# Nanobody mutations against a Parabacteroides winged helix-turn-helix protein

The target is a winged helix-turn-helix domain-containing protein from Parabacteroides.

Target sequence: MIQTEEKLEILKQLEKQSNDPDIHIFSPHLLFEKSTKTLKYNGETIKLTRQQQQLLVAFCNAPENTCSINDLCNLVWKGCTVEENTIQQAISRLNITLKPLGLYIQYEFKDSYKLMFIEN

Starting nanobody, numbered sequentially: QVQLVESGGGVVQPGRSLRLSCAASGSISDFLIMGWYRQAPGKQRELVASIANINGSTNYADSVKGRFTISRDNSKNTMYLQMNSLKPEDTAVYYCYAMRQIGPYISVENVDLYWGQGTQVTVSS

Structure prediction before any mutation:
């Protein structure tokens, strides 16, 4: 039996078991549960503020993990007009928590941000 | 390299229980997925149960649902298969397996797959 075929079979098992639309898996060590807004690293819950939880939900639900500034205003600041600097500071604070875990949110062209996974 | 060692197999009467163990030589908290396959004489190998380590989700073959339970104990680096209400058709060699990520993305090229040596389970009157 070819080991490549065995790996593919087991990767399909993993994908099927992990393809819960509520669960976003970044690595074997890091996942985010959207309904509870819970980030877990090695099974331990990482403390997040409510705003940080809302930011992660927005990015995990967004195509290519990319949110425009307008999307963030609507989803996290409840449609209230906020200055871009307010959004930038909130993201900067979240990145302090995320970077040790291998994640960060990066500014992109066209006034958007993207949640990135840093190589292990 | 990770080594997996099965134990707990044996000969039992129908309706009885067995508990299989799969001990890993390293930390099982690093694996993506672990589980059990079985192979009866003259048959193709089949999945019995699997557990995704990060979220704890499980999968079972239809033939064992409600009778078998997969679990793990990270402190002992051991995975278990509790087999209740055993039937003669459960007779097989049971193999544990585990998959680890070894590269930056989860893909065939970036995972390692480990197998145990197998343990015989025989259910007979």

All structures and effects on binding here are computed predictions, not measurements.

## Valine in place of Ile54

Ile54 sits in CDR2 of the starting nanobody, which has no reliable placement on the target and so no assignable contacts.

The predicted effect is positive, and this mutant becomes the current lead. Val54 nestles against target Ile25, Pro28, His29, Leu30 and Leu31, forming a backbone-to-backbone hydrogen bond with Pro28. Being one carbon smaller probably lets it fit this largely hydrophobic patch.

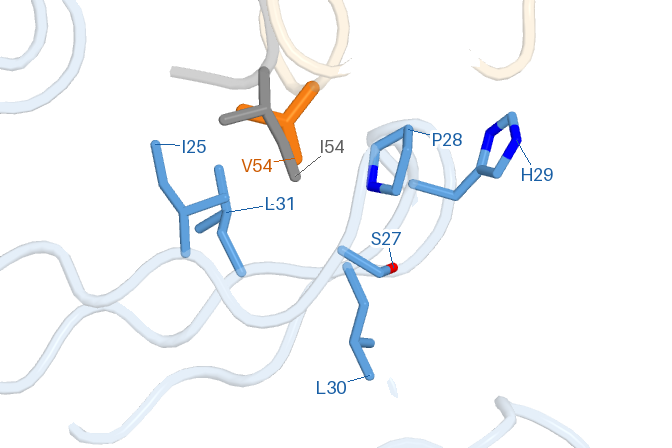
Valine (new, orange) in place of Ile54 (old, gray), with target Ile25 and Ser27 through Leu31 (blue). Throughout, dashed lines are the polar contacts of just the one model drawn; only those that persist from model to model count as bonds in the text.

## Arginine in place of Ser57, tyrosine in place of Gly103, serine in place of Val108, glutamate in place of Val111

Ser57 in CDR2 hydrogen-bonds to target Gln17. In CDR3, Gly103 grazes target Phe117, while both valines lie against target Lys7.

Computed binding drops sharply, leaving no credible complex. Making both valines polar may strip hydrophobic cover from the target's N-terminal helix.

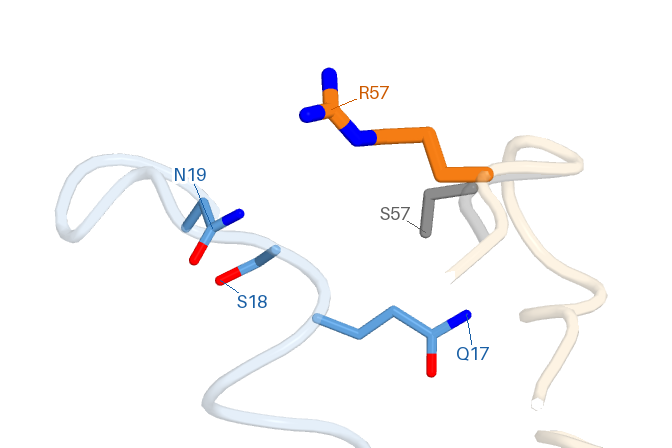
Arginine in place of Ser57, overlaid on the earlier pose beside target Gln17, Ser18 and Asn19.

## Threonine in place of Ala52, leucine in place of Asn59, asparagine in place of Leu113

In CDR2, Ala52 brushes target Leu14 and Gln17, and Asn59 rests on Gln17. CDR3's Leu113 covers target Glu6, Lys7 and Ile10.

This mutant is a poorer predicted binder. Thr52 and Leu59 both meet target Gln17, but Asn113 retains only Lys7. Lost packing along the helix is a plausible cause.

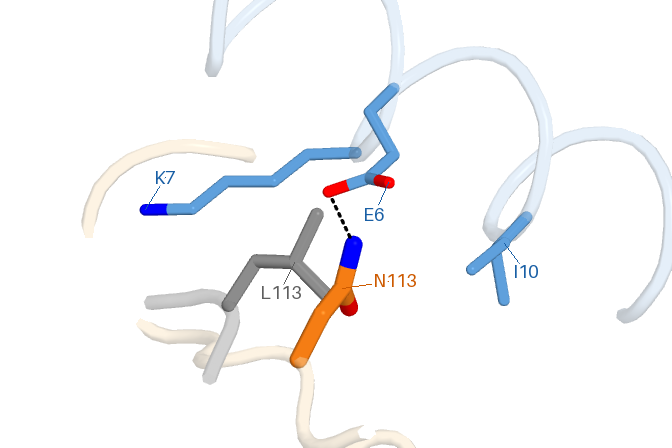
Asparagine in place of Leu113, with target Glu6, Lys7 and Ile10.

## Asparagine in place of Asp30, serine in place of Asn53, leucine in place of Gln101, glutamate in place of Gly103

Asp30 (CDR1) hydrogen-bonds to target His29, while Asn53 (CDR2) and Gln101 (CDR3) bond to the target backbone at Pro28 and Phe26, respectively. Gly103 skims target Phe117 and Glu119.

The mutant comes out ahead in the prediction, and all four mutations carry forward. Those hydrogen bonds disappear, as does Val54's, but Leu101 settles on target Phe117 and binder Leu32 on target Leu14. Leucine against an aromatic ring may outweigh the polar losses, though no mutation is isolated.

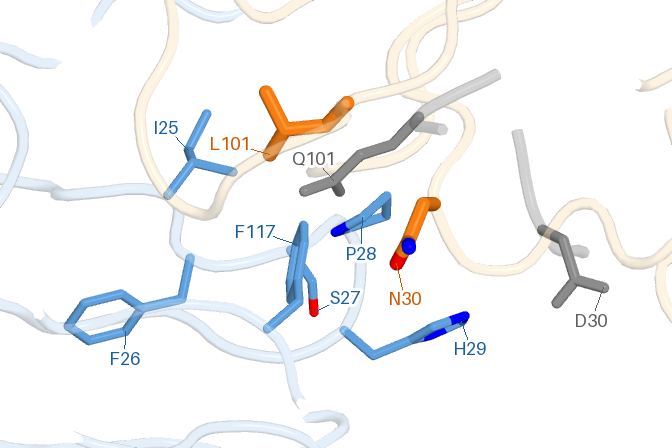
Leucine in place of Gln101 and asparagine in place of Asp30, with target Phe26, His29 and Phe117.

## Alanine in place of Phe31

Phe31 in CDR1 makes only glancing contact with target Pro28.

Computed binding is essentially unchanged, and the current lead stays. Ala31 touches the proline just as lightly, suggesting that the phenyl ring contributes little.

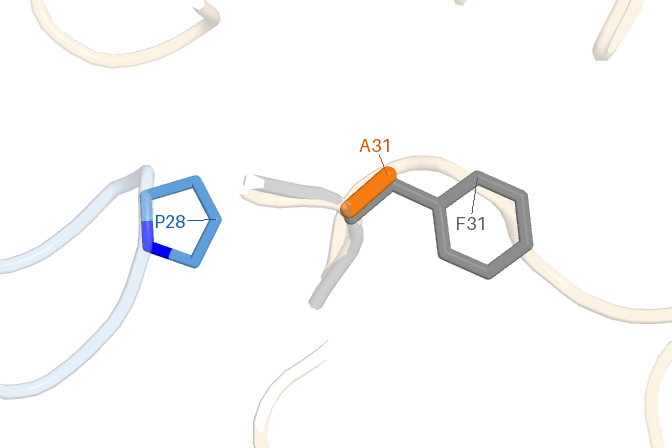
Alanine in place of Phe31, beside target Pro28.

## Serine in place of Asn30, asparagine in place of Ser53, isoleucine in place of Val54, glycine in place of Glu103

Asn30 and Ser53 border target Pro28, Val54 contacts target Ile25 and Leu31, and Glu103 grazes target Met116 and Phe117.

The predicted effect is strongly negative, with no dependable placement. Ile54 is the likeliest cause, since Asn53 and Gly103 both allow a modelled complex in the first mutant.

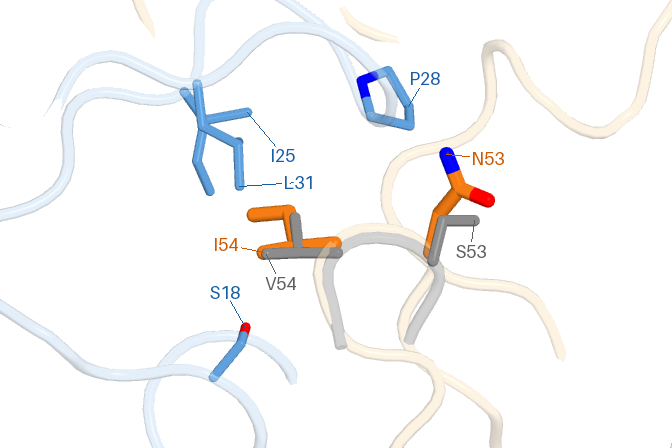
Isoleucine in place of Val54 and asparagine in place of Ser53, overlaid on the earlier pose near target Ile25, Pro28 and Leu31.

## Serine in place of Asn30, tyrosine in place of Val54, lysine in place of Tyr105, glutamine in place of Val111

Asn30 brushes target Pro28, and Val54 sits on target Ile25 and Leu31. In CDR3, Tyr105 meets target Glu64 and Asn65, and Val111 meets target Lys7 and Leu11.

The mutant falls far behind in the prediction and cannot be placed reliably. Tyrosine may crowd Val54's patch, while glutamine may suit the helix poorly.

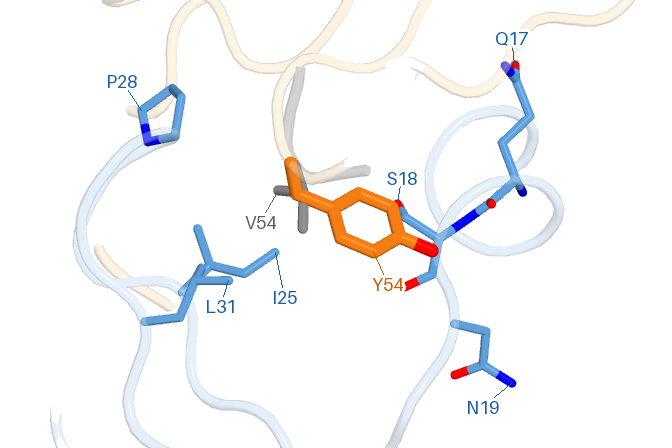
Tyrosine in place of Val54, overlaid on the earlier pose near target Ile25, Pro28 and Leu31.

## Valine in place of Thr58

Thr58 in CDR2 only just reaches target Gln17.

The predicted effect is neutral, and the mutation is not kept. Val58 is equally peripheral, so the hydroxyl appears dispensable.

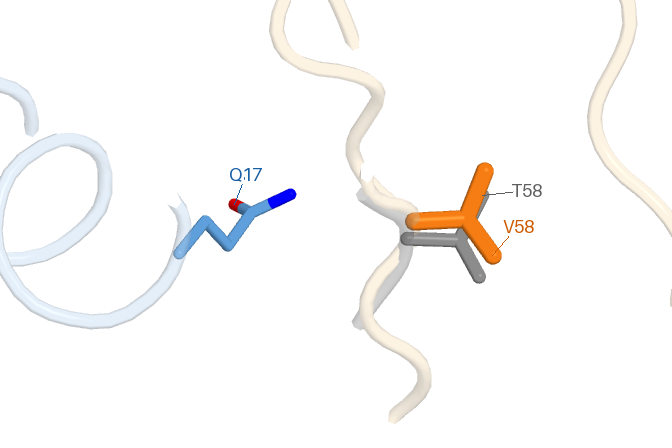
Valine in place of Thr58, beside target Gln17.

## Valine in place of Ile51, glutamate in place of Asn55, isoleucine in place of Leu101, valine in place of Ile106

In CDR2, Ile51 grazes target Gln17, whose backbone hydrogen-bonds to Asn55. In CDR3, Leu101 contacts target Phe117 and Ile106 contacts target Ile25.

Together these are expected to hurt. Glu55 loses the hydrogen bond, while Ile101 and Val106 make only faint contacts. The CDR3 positions may need a particular shape and reach as well as hydrophobicity.

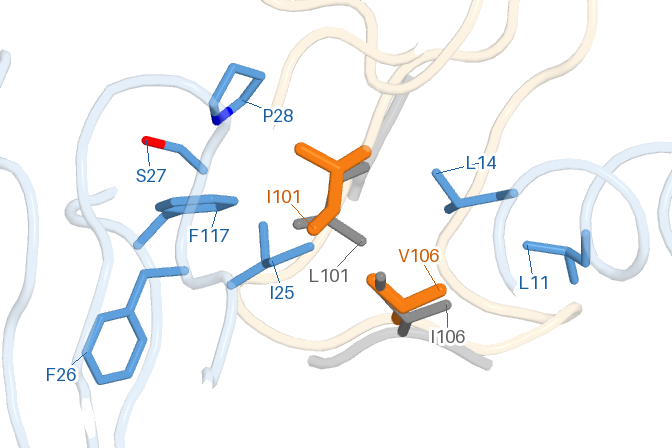
Isoleucine in place of Leu101 and valine in place of Ile106, with target Leu11, Ile25 and Phe117.

## Phenylalanine in place of Ala52, tyrosine in place of Val54, tyrosine in place of Pro104, isoleucine in place of Val111

Ala52 and Val111 face the target helix, and Val54 meets target Ile25 and Leu31. CDR3's Pro104 tucks among target Phe26, Leu103, Leu115, Met116 and Phe117.

This is a much poorer predicted binder, with no trustworthy complex. Every replacement is larger, so crowding seems likely.

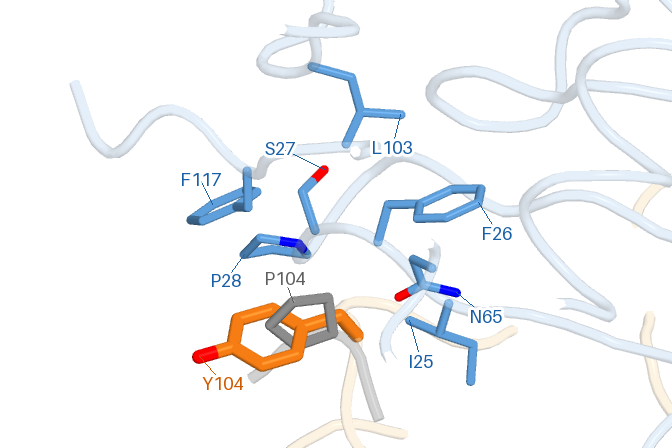
Tyrosine in place of Pro104, with target Phe26, Leu103 and Phe117.

## Glutamine in place of Val111

Val111 lies against target Lys7 and Leu11, and its backbone hydrogen-bonds to Lys7.

Computed binding goes down steeply. Gln111 keeps that bond and the leucine contact but stops packing against the lysine, and framework Trp115 loses its hydrogen bond to target Glu6. A compact nonpolar group probably fits better along lysine's hydrocarbon stem.

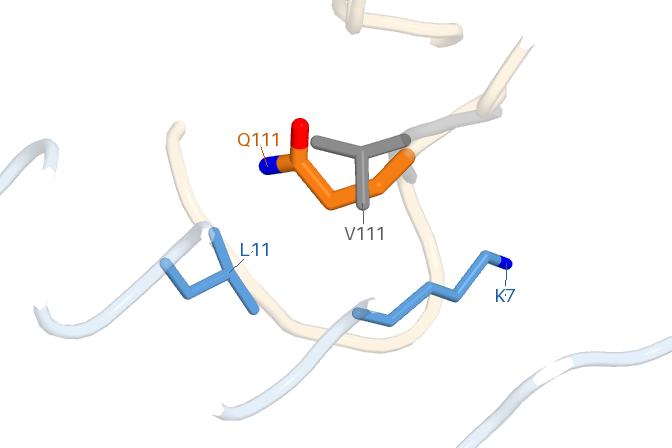
Glutamine in place of Val111, with target Lys7 and Leu11.

## Aspartate in place of Leu32, serine in place of Thr58, valine in place of Ile102, leucine in place of Tyr105

CDR1's Leu32 rests on target Leu14, and Tyr105 on target Glu64 and Asn65. Thr58 and CDR3's Ile102 skim target Gln17 and Phe117, respectively.

The prediction puts this mutant far behind. The nanobody shifts, with Leu105 taking over target Ile25 and Leu31 from Val54. Aspartate's charge beside target Leu14 may help drive the rearrangement.

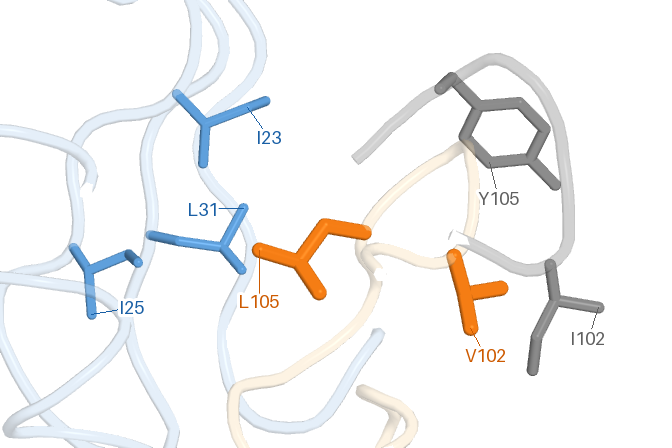
Leucine in place of Tyr105 and valine in place of Ile102, with the old binder overlaid on the new pose near target Ile23, Ile25 and Leu31.

## Leucine in place of Phe31, tyrosine in place of Leu32, asparagine in place of Ser57, aspartate in place of Ser107

Phe31 grazes target Pro28, Leu32 contacts target Leu14, Ser57 hydrogen-bonds with target Gln17, and CDR3's Ser107 brushes target Leu11.

The combination is expected to hurt badly, and no convincing placement emerges. Since position 31 tolerates alanine, likelier causes are Tyr32's bulk, disturbed bonding at Asn57, or Asp107's charge near a leucine.

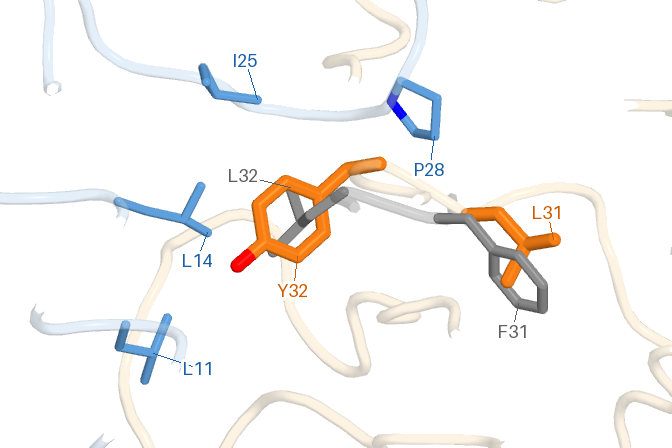
Tyrosine in place of Leu32 and leucine in place of Phe31, with target Leu11, Leu14, Ile25 and Pro28.

## Tyrosine in place of Glu103

Glu103 lightly touches target Met116 and Phe117.

Computed binding goes down. Tyr103 merely grazes target Phe117, while binder Tyr105 gains target Pro63 and binder Val111 loses target Leu11. The local contacts do not clearly explain the decline.

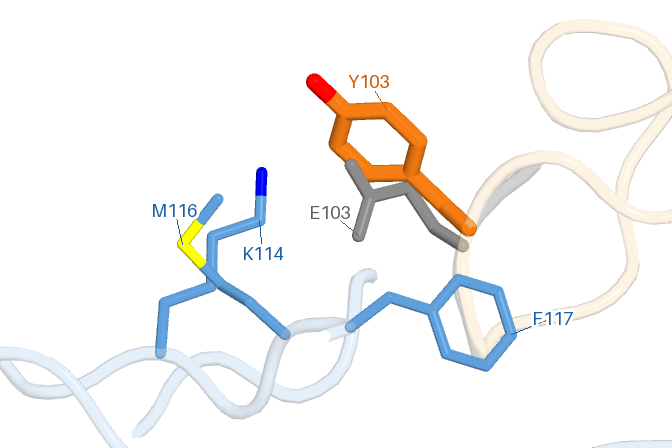
Tyrosine in place of Glu103, with target Lys114, Met116 and Phe117.

## Arginine in place of Ala52, phenylalanine in place of Asn55, proline in place of Ile102, arginine in place of Pro104

Ala52 skims target Leu14, and Asn55 bonds to target Gln17's backbone. Ile102 borders target Phe117, part of the hydrophobic cluster holding binder Pro104.

The predicted effect is severely negative, leaving the binding geometry unresolved. Two long, charged arginines probably sit badly against these nonpolar surfaces, and Pro102 may distort CDR3.

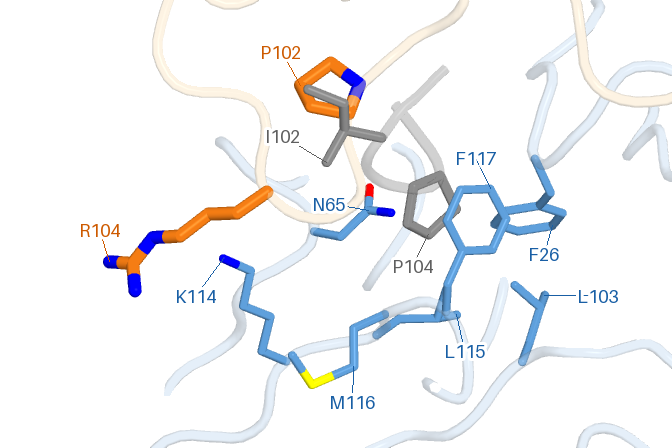
Arginine in place of Pro104 and proline in place of Ile102, overlaid on the earlier pose near target Phe26, Met116 and Phe117.

## Serine in place of Asn59, alanine in place of Pro104, glutamate in place of Asp112

Asn59 rests on target Gln17, Pro104 occupies the cluster around target Phe26, and CDR3's Asp112 brushes target Lys7.

This mutant comes out behind in the prediction. Ser59 adds a hydrogen bond to target Gln13, but Ala104 misses target Leu103 and Leu115, and Glu112 has no stable partner. Target Glu6 also loses a salt bridge to framework Arg45 and a hydrogen bond to framework Trp115. These losses may outweigh the gains.

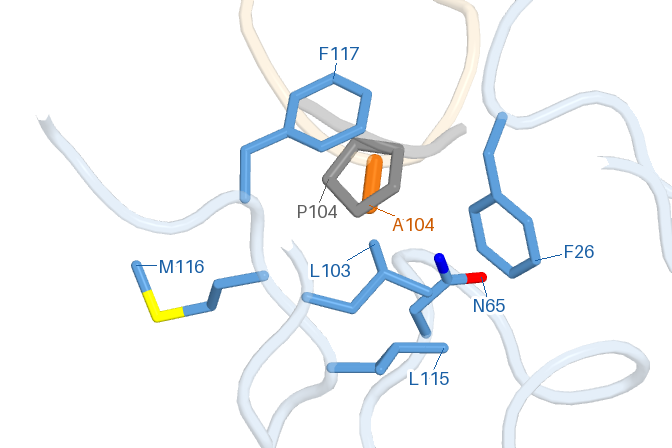
Alanine in place of Pro104, with target Phe26, Leu103, Leu115 and Phe117.

## Isoleucine in place of Ala52, alanine in place of Pro104, glutamate in place of Asp112

Ala52 scarcely reaches target Leu14, Gln17 and Ser18. Pro104 sits in its hydrophobic cluster, and Asp112 grazes target Lys7.

The mutant is a better predicted binder and becomes the current lead. Ile52 presses against target Leu14 and Gln17, Ala104 forms a backbone-to-backbone hydrogen bond with target Phe117, and Glu112 stays peripheral. The last two mutations also appear in the preceding mutant, which points to Ile52 filling spare room, although retaining Asn59 may matter too.

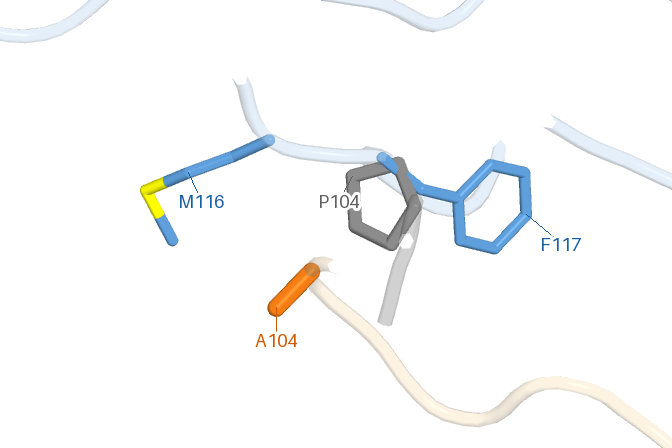
Alanine in place of Pro104, with the old binder overlaid on the new pose near target Met116 and Phe117.

## The resulting design

This last mutant is the best overall, far ahead of the start in predicted binding. It carries the new residues Asn30, Ile52, Ser53, Val54, Leu101, Glu103, Ala104 and Glu112.

Final sequence: QVQLVESGGGVVQPGRSLRLSCAASGSISNFLIMGWYRQAPGKQRELVASIISVNGSTNYADSVKGRFTISRDNSKNTMYLQMNSLKPEDTAVYYCYAMRLIEAYISVENVELYWGQGTQVTVSS

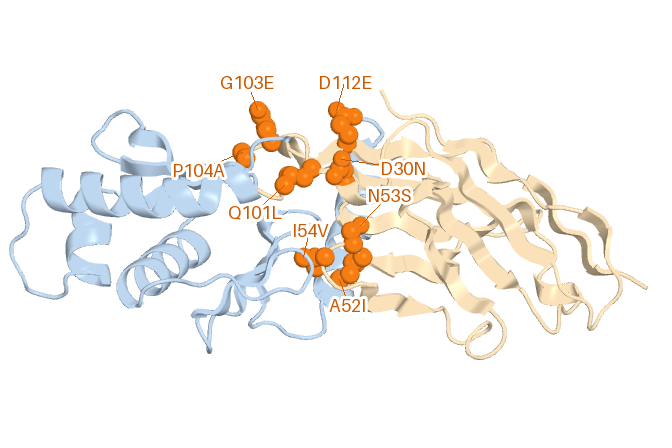
The final complex, with the target pale blue, the binder pale orange and side chains that differ from the start as orange spheres.

## What this target wants from a binder

The predictions favor closely fitted aliphatic side chains. Binder Leu32, Ile52, Met99, Val108, Val111 and Leu113 cover the target's N-terminal helix. Binder Val54 and Ile106 meet target Ile25, and binder Leu101 meets target Phe117. Valine at 54 and 111 has the clearest support, from single mutations. Position 104 appears to need a compact residue, either proline or, in a suitable context, alanine.

Polar contacts complete the modelled interface. Binder Ser50 and Ser57 hydrogen-bond with target Gln17, while framework Tyr37, Arg45 and Trp115 between them engage target Glu6, Glu9 and Gln13. Binder positions 31 and 58 tolerate the changes tried.

The predictions disfavor enlarging binder Val54, glutamine at 111 and tyrosine at 103. Combined mutants also suggest avoiding aromatic or charged residues at binder positions 32, 52 and 104.